# Exploring substitutions in a minibinder for a DUF4252 protein

The target is a DUF4252 domain-containing protein from Sphingobacteriaceae.

Target sequence: MKRYLIILLLLTGACAYGQGVTFNDLTNLSHLDNGEANTYLTQARSFRLDNSQAVNRQLIEQYKKAGENAKYEIVEVGNGIPLGDGAMLRTVYYKSNNKQFISNLISQAAKSGLKLSFKGLDDTKNIFIFDDDLYNITINLDLYGKFGMVIVKQKELQEY

Starting minibinder: DKIIKSEKGREFRVRLKDEYKDDEGDEVLVYHVTLVSDPSKSMDFKVYINPETKDIIGEALPSGFSMEEMLEVFNLIKKLYEENQ

Backbone model:
């Protein structure tokens, strides 16, 4: 009986999983270089490279996934701050005009054990910031639901 | 009132308006914040401090402030609070 329920949940979850990128996808991407991110996004998540440009000597690449009813998702990789030892603190940007996808990411960040550190409202959007030792996550959601953005910043691990 | 200055040079006038403990046991500080260069821009800004972990959560109540201005205020108020501990 519980096996049938688990199978049904997995199948139902797969159908509902057409809901877009997950929070874990975004944090995983923050640990990947551009080549690794390309493989992750194009092979596992059905994104296509849409734009590539150099900004401040960093190769910034945007990936796009189109959905139904003019919905879309955009992931941007390549942003970051070089550390003195050759490593990089990466920043991943995610944008979507699907309000539900952004709301899901807010919920997933909260369930992942990150602490809500800030909430606010400016003229056009709700702002949520989640923070822990590894990540600083900013989520903007347009007041009228036209689009939202998630910014995942990798933090340098504390030494003391 | 105290005037605090962000790294970008913006000055904010800050007044502690209220202080209480909420039902979850967090210390709540309510600041009234005004942009010195444009006093018509003001907001109430709440800070929630967990008494055990000392975690600080900021909440900017509805105002005319931009996200950048709200975050500058948050960082400055966090610093002010931590310096007074």
């Amino acid at each position: 009986m519980k096996r049938y329920l688990i199978i049904l949940l997995l199948l139902t979850g797969a159908c509902a999983y057409g809901q877009g990128v997950t929070f874990n996808d975004l944090t995983n991407l923050s640990h990947l270089d551009n080549g690794e991110a390309n493989t992750y996004l194009t092979q596992a998540r059905s994104f296509r490279l849409d734009n590539s440009q150099a900004v401040n000597r960093q190769l910034i690449e945007q990936y796009k996934k189109a959905g139904e009813n003019a919905k879309y998702e955009i992931v941007e990789v390549g942003n970051g701050i070089p550390l003195g030892d050759g490593a990089m603190l990466r920043t991943v940007y995610y944008k979507s005009n699907n309000k539900q996808f952004i709301s899901n990411l807010i919920s997933q960040a909260a369930k992942s054990g990150l602490k809500l550190s800030f909430k606010g409202l400016d003229d056009t959007k709700n702002i949520f910031i989640f923070d822990d030792d590894l990540y600083n996550i900013t989520i903007n959601l347009d007041l009228y639901g036209k689009f939202g953005m998630v910014i995942v910043k990798q933090k340098e691990l504390q030494e003391y | 009132d105290k005037i605090i200055k962000s790294e970008k040079g913006r000055e904010f006038r800050v007044r502690l308006k209220d202080e209480y403990k909420d039902d979850e046991g967090d210390e709540v500080l309510v600041y009234h914040v005004t942009l010195v260069s444009d006093p018509s821009k003001s907001m109430d800004f709440k800070v929630y401090i967990n008494p055990e972990t000392k975690d600080i959560i900021g909440e900017a109540l509805p105002s005319g402030f931009s996200m950048e201005e709200m975050l500058e205020v948050f960082n400055l108020i966090k610093k002010l609070y931590e310096e007074n501990q």

All structures and binding effects here are model predictions, and experiments might show something different.

## M70Q

The M70Q mutant ranks worse than the starting design, our initial baseline. M70, on the binder's helix, rests against target F118 and D122. Glutamine is similar in length but ends in a polar amide, which probably suits the aromatic ring of F118 less well, and the model cannot place the mutant reliably.

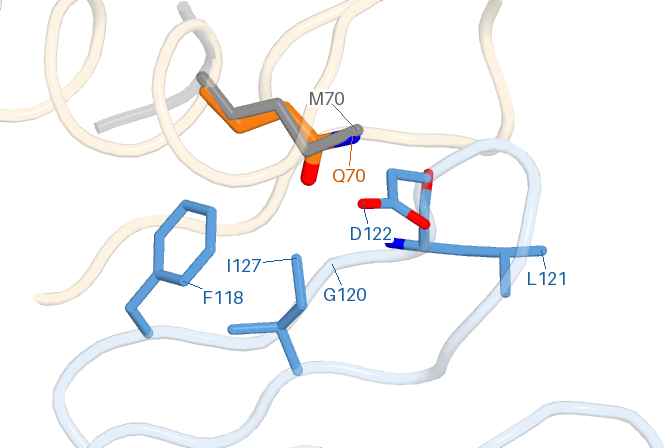
M70Q overlaid on the baseline pose near target F118 and D122, with the old side chain gray, the new one orange and target residues blue. The close-ups each come from a single predicted structure, whose polar contacts are dashed; the text counts only contacts that most of the models share.

## E59L

E59L is predicted to impair binding severely. E59, on the binder's fifth strand, lies against target K119 and forms a salt bridge with it. Leucine is nonpolar and may be a poor neighbor for lysine's charged tip. The mutant's binding mode is uncertain.

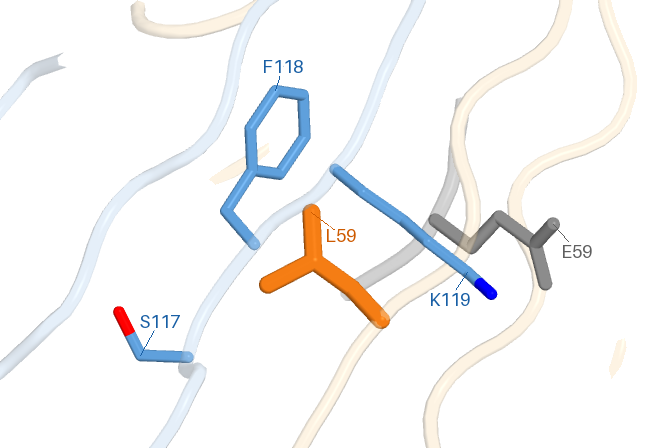
E59L overlaid on the baseline pose, beside target S117, F118 and K119.

## F65Y

With F65Y, the design scores far below the baseline. F65 sits in a binder loop and only grazes target D122, yet adding one hydroxyl leaves no dependable model of the complex. So slight a contact does not explain the drop.

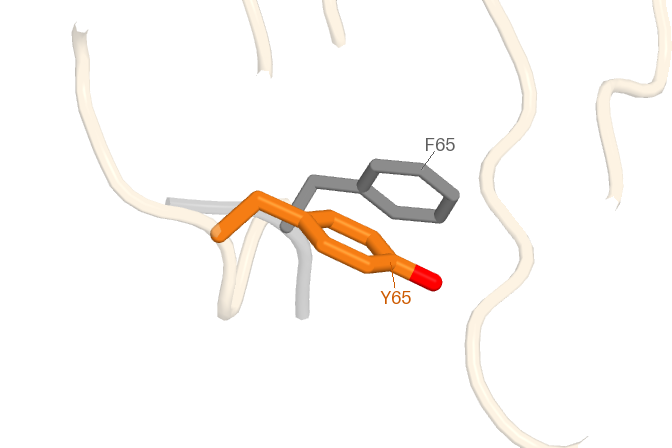
F65Y, with no target residue near enough to be drawn.

## F45L

The F45L mutant ranks lower. From the binder's fourth strand, F45 leans on target F118. Leucine is smaller and may cover that ring less well in this setting, though the mutant's placement is too doubtful to tell.

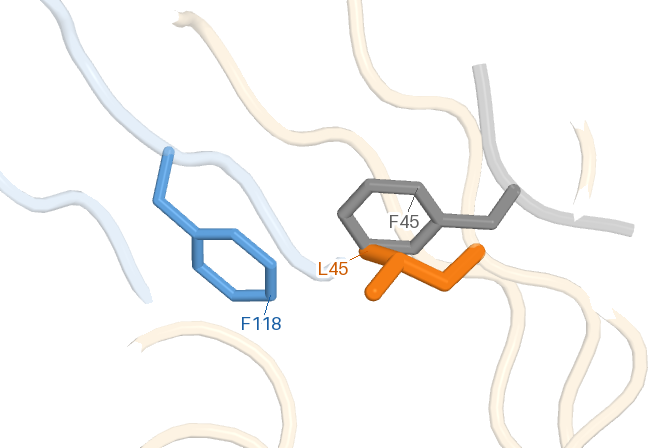
F45L beside target F118.

## D55V

D55V ranks far worse than the baseline. D55, on the binder's fifth strand, contacts target K115 and pairs with its positive charge. Valine cannot make that salt bridge, a likely reason why no convincing bound arrangement emerges.

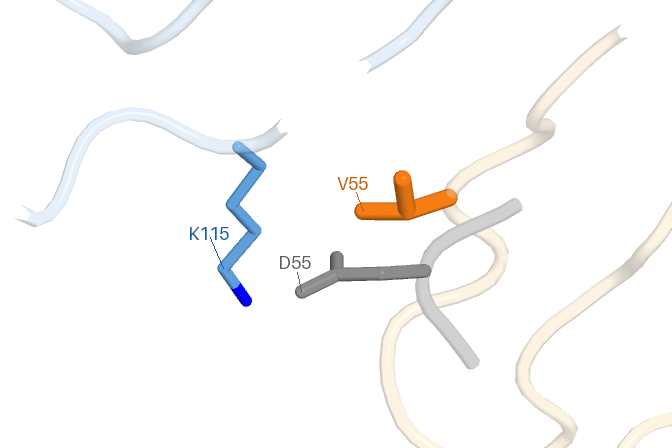
D55V beside target K115.

## S66T

S66T scores about level with the baseline and is not adopted. Neither serine nor threonine makes a consistent target contact from this binder loop, so the extra methyl group seems to matter little.

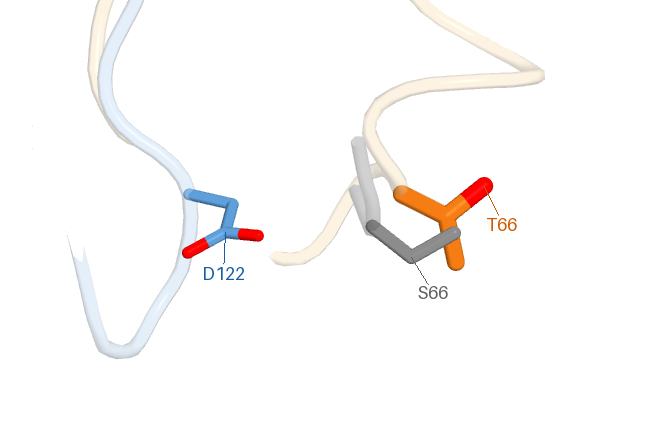
S66T with target D122.

## M67E

M67E is predicted to improve binding. Methionine at this position on the binder's helix packs against target I127. Glutamate keeps that contact and adds a salt bridge to target K125, which apparently outweighs its closeness to the negatively charged target D122. This mutant becomes the baseline.

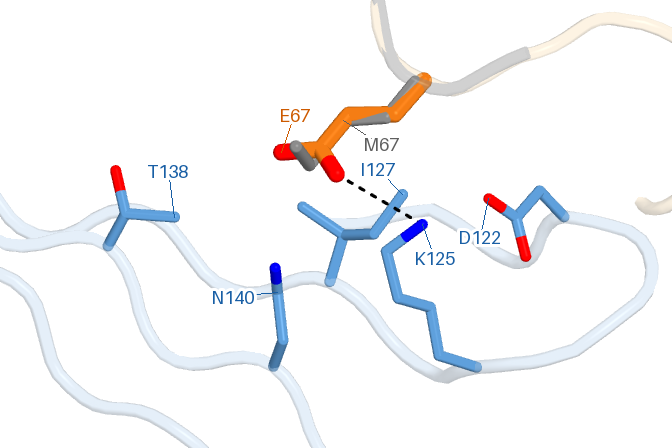
M67E among target D122, K125, I127 and N140.

## L71V

Adding L71V makes the design rank higher again. L71, on the binder's helix, packs against target F118 and I129, whereas the shorter valine only brushes I129. Elsewhere, binder A60 gains a backbone hydrogen bond with target L121, while binder E67 gains a hydrogen bond to target N140 and loses its close approach to target D122. A smaller side chain may let the partners settle together more favorably. L71V joins M67E in the baseline.

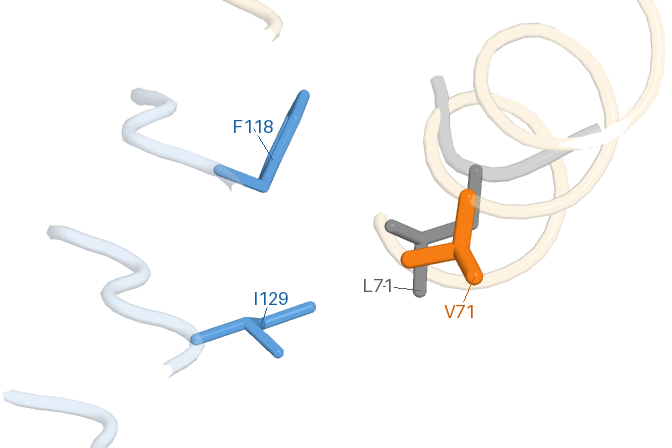
L71V beside target F118 and I129.

## M70Q with E67 and V71

On this baseline, M70Q scores far lower. Binder M70 still lies against target F118 and D122, and replacing it again leaves the complex poorly defined. The nearby helix substitutions do not appear to make an amide any more welcome.

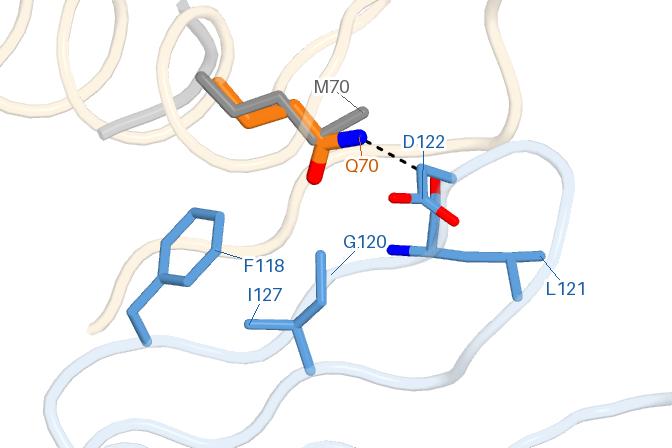
M70Q among target F118, L121, D122 and I127.

## E59L with E67 and V71

E59L ranks far below the updated baseline. Binder E59 now makes only glancing contact with target F118 and K119, without the salt bridge, yet leucine still yields no trustworthy pose. Loss of that bridge therefore cannot be the whole explanation, and the contacts leave the cause open.

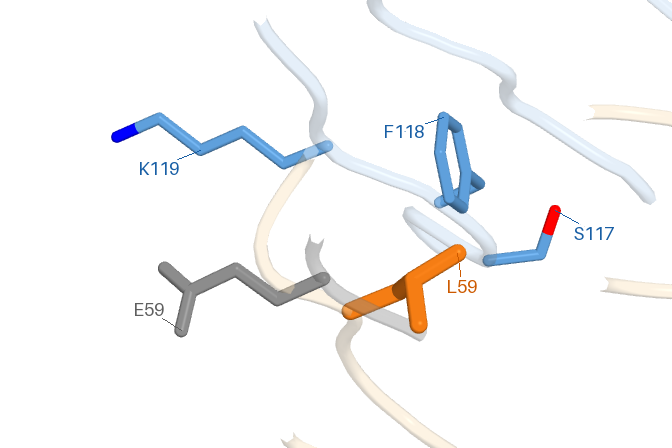
E59L overlaid on the baseline pose, next to target S117, F118 and K119.

## I57F

I57F leaves predicted binding essentially unchanged. On the binder's fifth strand, I57 just reaches target L116 and S117, while phenylalanine spreads across the target strand from L116 to K119. However, the backbone hydrogen bond between binder A60 and target L121 disappears, perhaps canceling the benefit. The baseline keeps isoleucine.

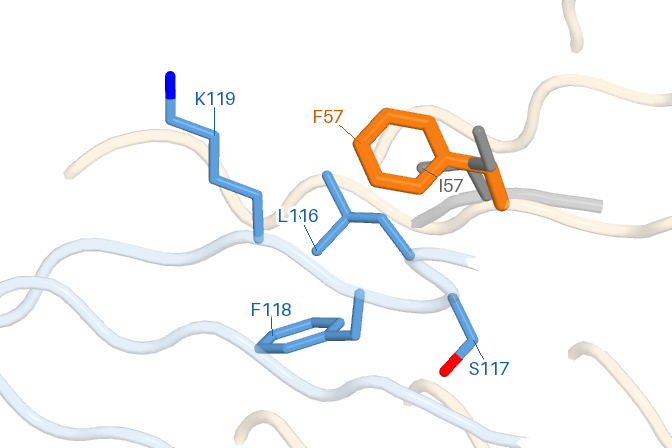
I57F along target L116, S117, F118 and K119.

## E67K

The E67K mutant ranks much worse. Binder E67 packs against target K125 and I127, forms a salt bridge with K125 and hydrogen bonds to target N140. Lysine reverses the charge, probably turning attraction to K125 into repulsion, and the model finds no clear way to dock the binder.

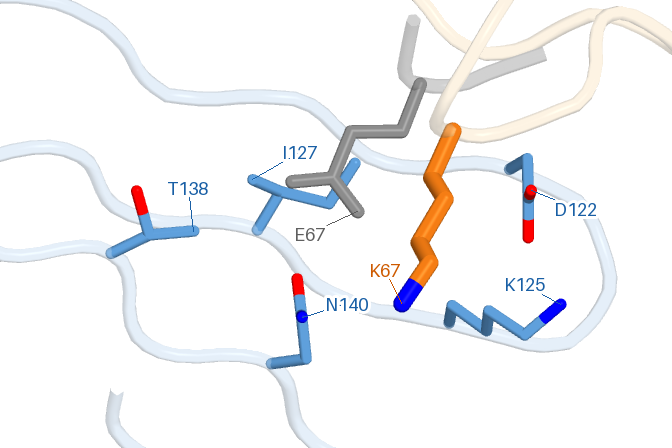
E67K among target D122, K125, I127 and N140.

## F45L and I57F

Together, F45L and I57F score above the baseline. Binder L45 touches target F118 only lightly compared with the original phenylalanine, while binder F57 covers target L116 through K119. Binder V71 also now packs against target F118 and I129.

Neither substitution helped alone, although F45L was tried only on the starting design. One possibility is that shrinking one side chain while enlarging another gives a better fit around F118. Both enter the baseline.

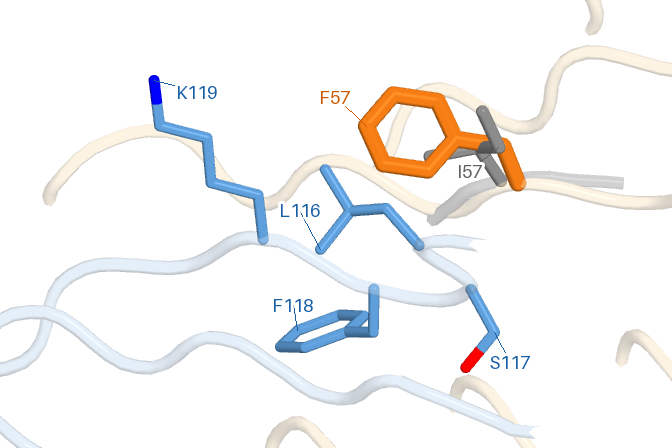
The I57F substitution of the double mutant, along target L116, S117, F118 and K119.

## F57W and F74L

Combining F57W with F74L is predicted to impair binding sharply. The larger binder W57 keeps target L116 and S117 but gives up F118 and K119, touching target K2 and R3 instead. On the binder's helix, F74 contacts target S117 and F118, whereas leucine retains only F118. Binder V71 also loses its packing on target F118 and I129. The cluster around F118 seems to loosen, but neither substitution can be singled out as the cause.

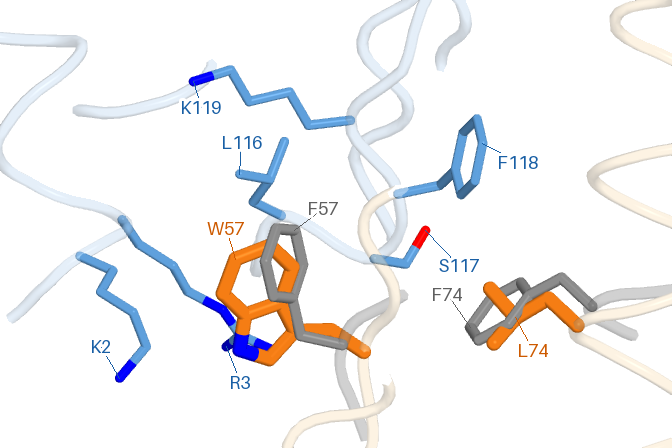
F57W and F74L with target K2, R3 and L116 through K119.

## F65V

F65V scores well below the baseline, a large drop. Valine skims target D122 just as phenylalanine does, so the interface contacts offer no explanation. Since tyrosine also fared badly, F65 may help shape the binder's own loop.

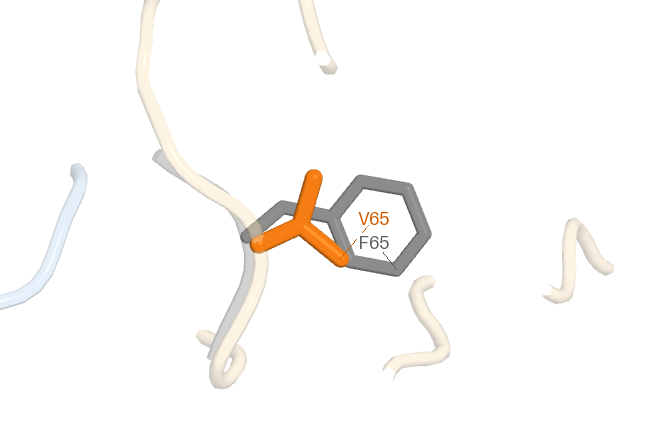
F65V, with no target residue close enough to appear.

## M70Y

The M70Y mutant ranks far lower. Binder M70 now nestles against target F118, L121 and D122, and with tyrosine the binder's position becomes uncertain. Taken with the glutamine results, this suggests a site suited to a flexible, nonpolar chain rather than a polar amide or a bulky, rigid ring.

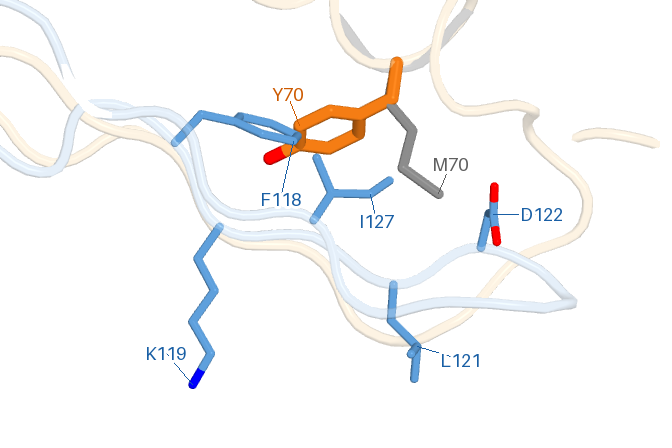
M70Y overlaid on the baseline pose, among target F118, L121 and D122.

## E67L

E67L is predicted to impair binding greatly. Leucine packs against target D122, K125 and I127 and removes the like-charge pairing with D122, which has returned in this baseline. But it sacrifices both the salt bridge to target K125 and the hydrogen bond to target N140, and a new salt bridge between binder E24 and target R3 does not rescue it. Glutamate outranks methionine, lysine and leucine here, suggesting that its polar interactions matter more than packing alone.

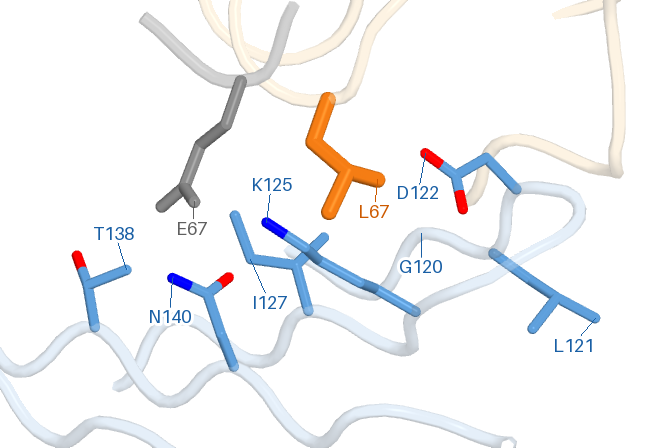
E67L among target D122, K125, I127 and N140.

## The resulting design

The best design carries F45L, I57F, M67E and L71V. It ranks far better than the starting design, and its interface is modeled with confidence.

Final minibinder: DKIIKSEKGREFRVRLKDEYKDDEGDEVLVYHVTLVSDPSKSMDLKVYINPETKDIFGEALPSGFSEEEMVEVFNLIKKLYEENQ

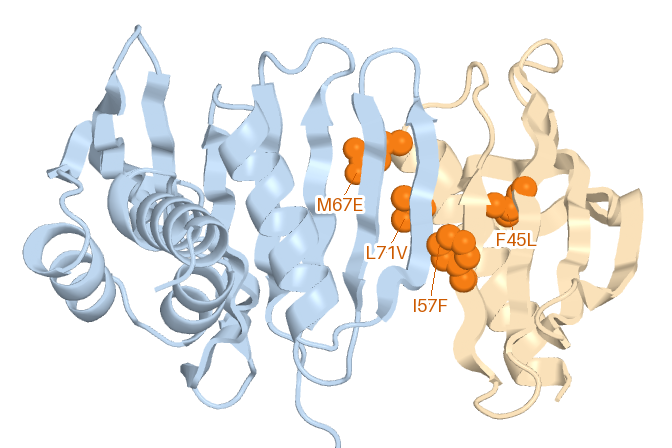
The whole final complex, with the target pale blue, the binder pale orange and the side chains that differ from the start as orange spheres.

## What this target wants from a binder

The predictions favor a binder that pairs a strand with the target's strand. Binder G58 makes backbone hydrogen bonds with target S117 and K119, binder A60 makes one with K119, and binder P62 rests on target L121.

Around target F118, they favor nonpolar side chains of well-matched size: binder F57 paired with L45, flexible M70, compact V71 and aromatic F74, though F74 was never varied alone. On either side, they favor acidic residues, with binder D55 facing target K115 and binder E67 reaching target K125 and N140.

The substitutions to avoid, by these predictions, are those that remove either negative charge, put glutamine or tyrosine at binder position 70, or combine W57 with L74. Binder E59 and F65 are also best retained despite their sparse contacts, since every replacement tried for them ranks far worse.